Mutating a nanobody against an MBL fold metallo-hydrolase

The target was an MBL fold metallo-hydrolase from Planctomycetota: MNAETIREWLNRRPFEPFEMRLSNGEVYQVRHPEVLAVGKNRMAIVDPATDRFVHVALVHVNSIEVLQTA

The starting nanobody, numbered sequentially along its chain, was: EVQLLESGGGEVQPGGSLRLSCAASGFTFSDSDLSWYRQAPGKQREWVSVILSSGGTVYAESVKGRFTISRDNAKNTLYLQMSSLRAEDTAVYYCAKIREYSDGNDPDDADYWGQGTLVTVKP

The predicted pose of the binder on its target:
């Protein structure tokens, strides 16, 4: 997936929480735009509950879906 | 050879501010993603913040709103501006170069680490 597509999700107004599914089967939730930074070829994601940082190549992002709101 | 040299640590009072610097050499700084980590005595090293080569930043929740990561590509230098410091911020702070390739399963993507600079927030 390219950086512009992911940035479009981050820039939605109002912001809609979303999840990204990676090619390895992992899913990362973006509940606030501040937990995700998108570079040219890579992105950085934090899990705010654990402060675990993940650095991932954008090519591994297979799909993006809206998270169901509670 | 890759070198990361932290500086700017010291003693500071609660609520105070401090700016850490990391001088980098031996790699293409402007293409690299860089991070700060810290380790308090008797605790595991924890991630603080990352700045991507694009300039994008992410912060640990414990420092969000108080710390600002930045970089100067002309000087090959990474910075951490710390404000509103608290006793729990006392730690050795490390500059790190993030590995360029990750399959998303490795939460510790740093290839190289500096030797650290001590920050002490006095009670």

Every structure and every effect on binding described here was predicted by computation rather than measured.

The first mutant, N105R in the binder's CDR3, came out far behind the starting design in the prediction. N105 had only grazed the target's N24 and E26, yet with arginine there the nanobody could not be placed reliably. Such faint contacts did not explain so large a loss.

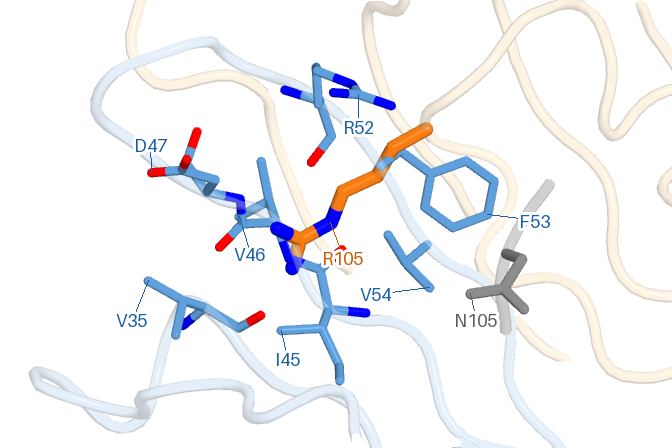
N105R overlaid on the earlier pose near target residues V46, R52, F53 and V54, with the old side chain gray, the new one orange and the target's residues blue. Each close-up shows one of several predicted models, with close polar atoms joined by dashes; the text follows the consensus of the predictions, so the two can differ.

Y101P, also in CDR3, came out ahead and became the current lead. The tyrosine had made no stable contact, whereas proline rested against the target's R42, H55, V56 and A57. The backbone of binder D31 gained a hydrogen bond to target R42, although binder D109 lost its bond to target H55. The compact, rigid proline may have shaped the loop to fit this strand.

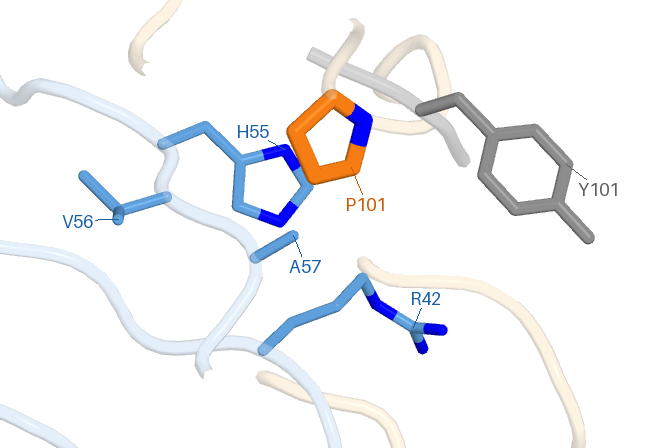
Y101P with target residues R42, H55, V56 and A57.

The prediction put L52K+P101M+D108N far behind the current lead. In CDR2, L52 had lain against target A37, V38 and M43. In CDR3, P101 had supplied its new packing, while D108 had formed a salt bridge with target R52 and paired backbones with target F53. The mutant had no dependable placement, and any of these mutations could have been responsible.

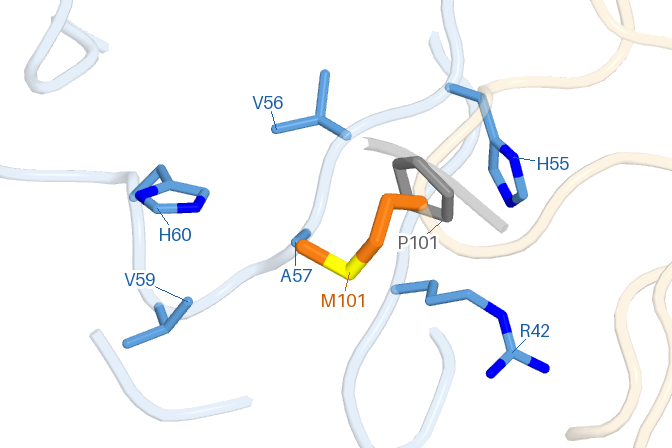
P101M overlaid on the earlier pose, with target residues R42, H55, V56 and A57.

D33A+D103F+N105E also fell far behind, with no trustworthy model of the complex. In CDR1, D33 had made a salt bridge to target R42 and a hydrogen bond to target H55, neither possible for an alanine side chain. Binder N105 had by now been hydrogen bonding to target N24 and Y28, while D103 had hardly reached the surface. Lost polar contacts were a plausible cause, though no mutation was isolated.

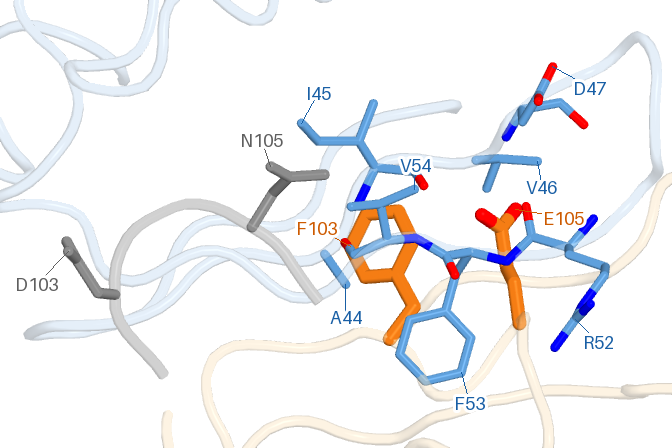
N105E and D103F overlaid on the earlier pose, with target residues V46, D47, R52 and F53.

D33R alone landed far behind the current lead. It put a positive charge where aspartate had paired with the target's positive R42, and no clear binding arrangement emerged. Losing that pairing probably mattered, perhaps compounded by repulsion.

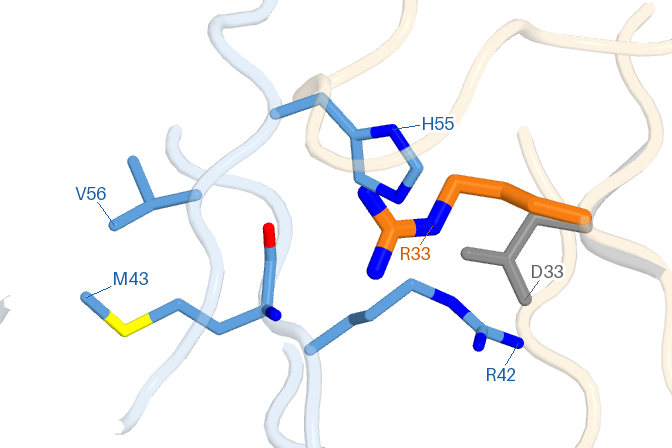
D33R overlaid on the earlier pose, with target residues R42 and H55.

L52I+I98Y came out behind in the prediction. Isoleucine at binder position 52 still met target A37 and V38 but no longer M43. In CDR3, tyrosine covered target F53 and H55 as I98 had, but neighboring R99 lost its backbone hydrogen bond to H55. Either the altered branching or the larger ring may have disturbed the fit.

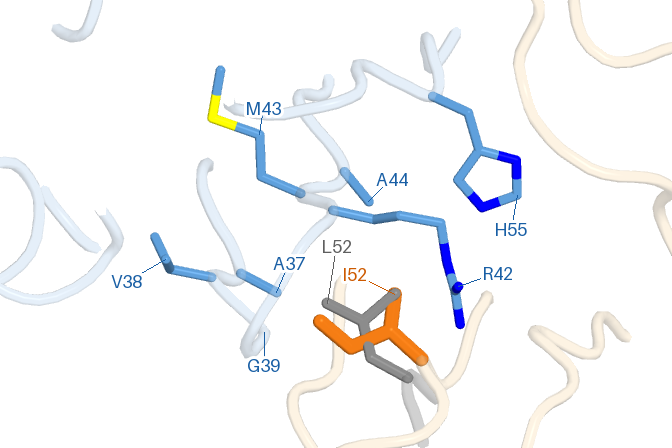
L52I with target residues A37, V38 and M43.

With D33P, the nanobody dropped far behind, and its position on the target became uncertain. Proline could not reproduce the aspartate's polar contacts with target R42 and H55. Every replacement at this position had removed the carboxylate, which suggested that this group was the important feature.

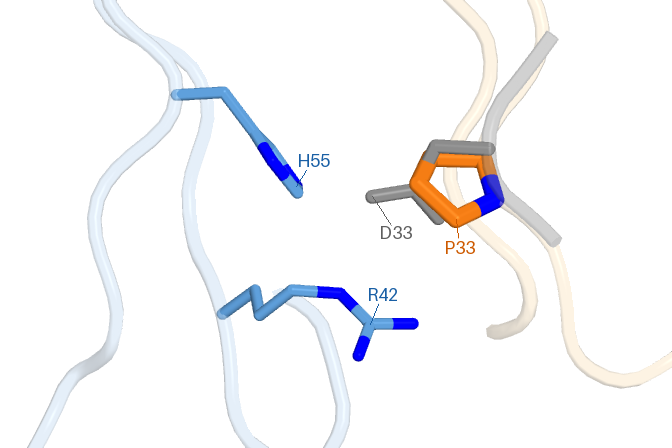
D33P with target residues R42 and H55.

G56V, in CDR2, finished far behind as well. Glycine had only brushed target A37, so lost contacts did not explain why the mutant lacked a convincing placement. The loop may have needed glycine's small size or its unusual backbone freedom.

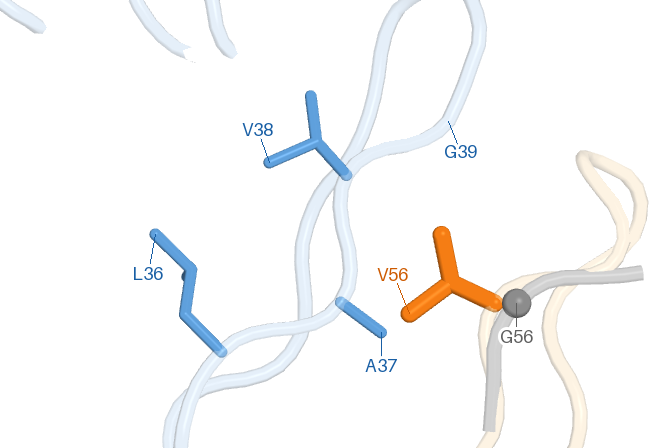
G56V overlaid on the earlier pose, with target residues L36, A37, V38 and G39.

The prediction placed L52D far behind the current lead and gave it no reliable orientation. A charged group had replaced the leucine lying against target A37, V38 and M43. Burying a charge without a partner is costly, and together with the earlier mutants here, this suggested a preference for a nonpolar side chain, possibly of leucine's shape.

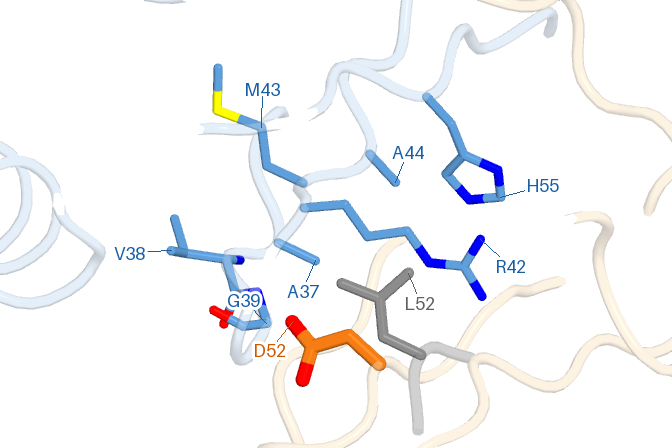
L52D with target residues A37, V38 and M43.

G104P, in CDR3, came out about level. Where glycine had skimmed the surface, proline leaned on target N24 and H60 and made a backbone hydrogen bond to N24. Other contacts shifted, including the loss of binder L52's contact with target M43. Gains and losses may have cancelled, and the mutation was not kept.

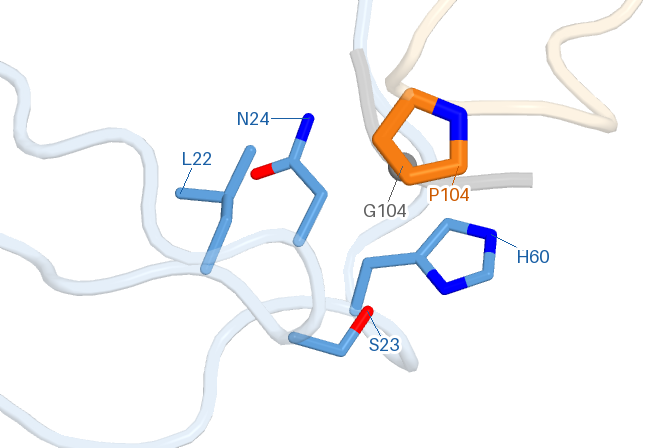
G104P with target residues L22, S23, N24 and H60.

V58I, in CDR2, also roughly tied with the current lead and was set aside. Isoleucine retained valine's contacts with target V35, L36, A37 and V46 and extended to A44 and F53. This hydrophobic patch apparently had room for the extra carbon, but wider contact brought no clear predicted benefit.

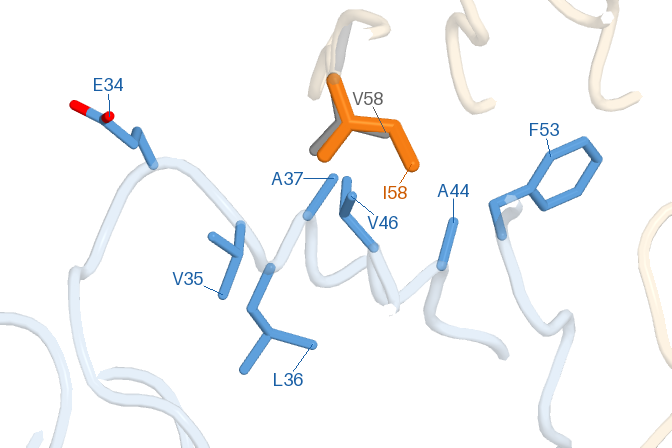
V58I with target residues V35, L36, A37, A44, V46 and F53.

At the same position, V58P came out far behind. Proline reached only target A37 and V46, and the binder's framework residue K64 lost its salt bridge to target E34. The patch seemed to need at least the coverage that valine provided, and proline may also have distorted the backbone.

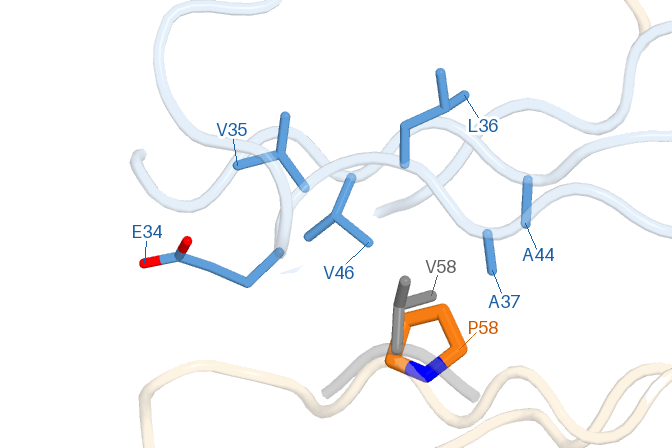
V58P with target residues E34, V35, L36, A37 and V46.

S35F+T57G+G104N ended up behind in the prediction. The new CDR1 phenylalanine lay against target F53 and H55, where serine had scarcely reached F53, while binder positions 57 and 104 stayed at the margins. However, target R42 lost both its salt bridge with binder D33 and its hydrogen bond with the backbone of D31. These losses may have outweighed the aromatic packing, though their cause was not isolated.

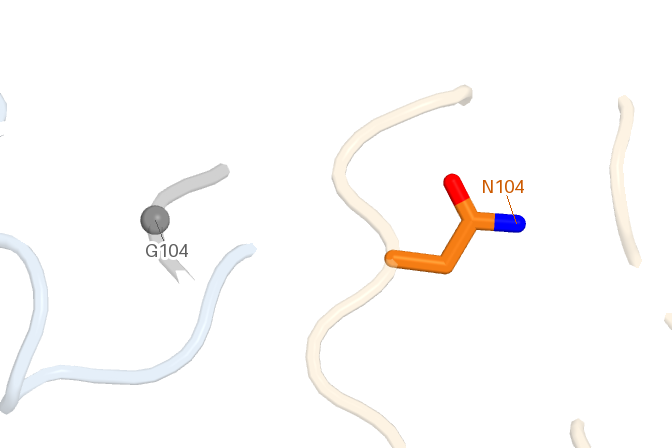
G104N with the old binder overlaid on the new pose and no target residue near enough to draw.

S102T left the prediction essentially unchanged and was not carried forward. Serine and threonine at this CDR3 position both made only glancing contact with target H60, so the added methyl group presumably had little to act on.

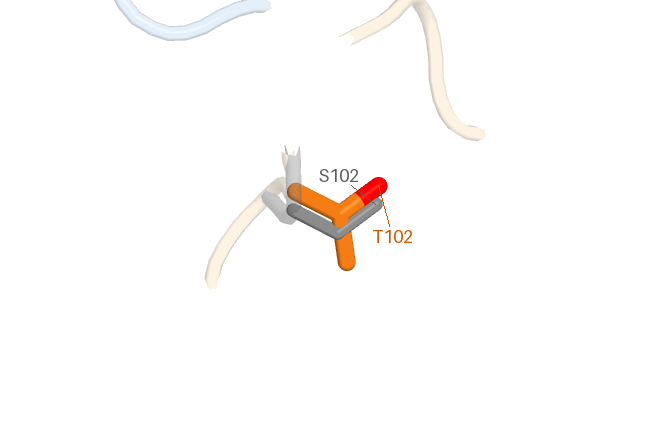
S102T, with no target residue near enough to draw.

D31S+V50G trailed far behind the current lead. Binder position 31 lost its backbone hydrogen bond to target R42, and glycine in CDR2 gave up most of valine's contact with target F53. Binder W47 also lost touch with target D51 and R52. Removing valine may have left a cavity beside the aromatic ring, but the mutations were not tested separately.

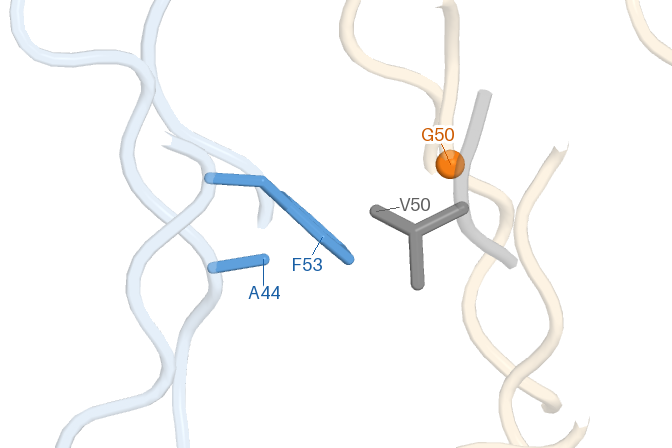
V50G with target residues A44 and F53.

T57A+V58I+D106Y moved ahead in the prediction, and all three mutations entered the current lead. Binder I58 spread across target V35, L36, A37, A44, I45 and V46. Binder position 57 remained peripheral, and Y106 in CDR3 kept the aspartate's backbone pairing with target H55. Since V58I alone had been level, the gain seemed to require one or both of its companions, though the contacts did not show how.

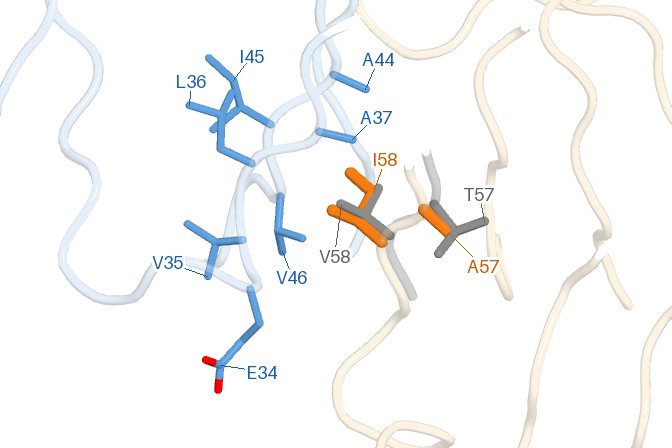
V58I and T57A with target residues V35, L36, A37, A44, I45 and V46.

E100L+P107R, both in CDR3, came out ahead of that new lead and were kept. Leucine traded glutamate's salt bridge with target R42 for packing against it, plausible because arginine has a nonpolar stem and binder D33 still paired with the charge. R107, like the proline before it, hardly met the target. Nearby, binder D103 gained a hydrogen bond to target H60, and Y106 settled against target L22 and N24. The loop may have seated better, but neither mutation could be credited alone.

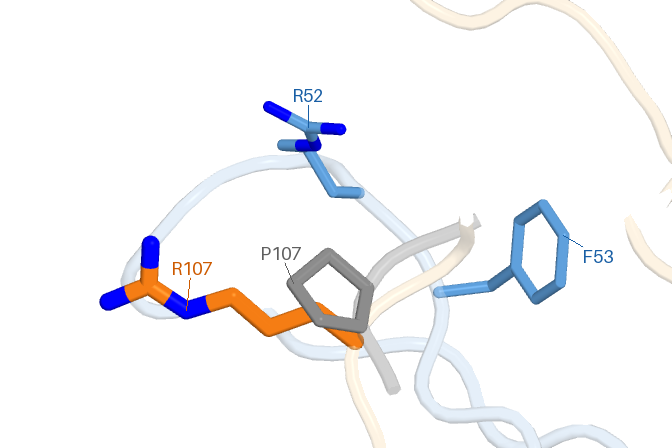
P107R with target residues R52 and F53.

The best design overall, far ahead of the start in the prediction, carried T57A+V58I+E100L+Y101P+D106Y+P107R: EVQLLESGGGEVQPGGSLRLSCAASGFTFSDSDLSWYRQAPGKQREWVSVILSSGGAIYAESVKGRFTISRDNAKNTLYLQMSSLRAEDTAVYYCAKIRLPSDGNYRDDADYWGQGTLVTVKP

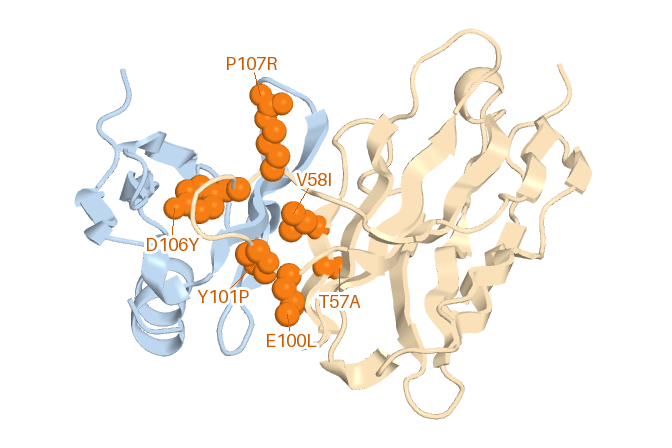
The whole final complex, with the target pale blue, the binder pale orange and side chains that differ from the start as orange spheres.

The predictions favored a binder that covered the target's strands with nonpolar side chains. That meant leucine at 52 against target A37 and M43, valine or isoleucine at 58 over the patch around target V35 and V46, and W47, V50 and I98 around target F53. Proline at 101, against target R42 and H55 through A57, was the only mutation shown to help on its own.

They also favored specific polar partners: aspartate at binder position 33 for target R42 and H55 and, on less direct evidence, D108 for target R52 and K64 for target E34. Binder positions 106 and 108 paired backbones with target H55 and F53, respectively.

The changes to avoid, by these predictions, were replacing the binder's D33, putting a charge at 52 or 105, and introducing valine at 56 or proline at 58. Glycine at 50 and aromatic rings at 35 or 98 were suspect, though tested only in combinations. Extra contacts alone did not ensure better predicted binding, and the mutants that came out ahead preserved both the nonpolar cover and the hold on the target's R42 and H55.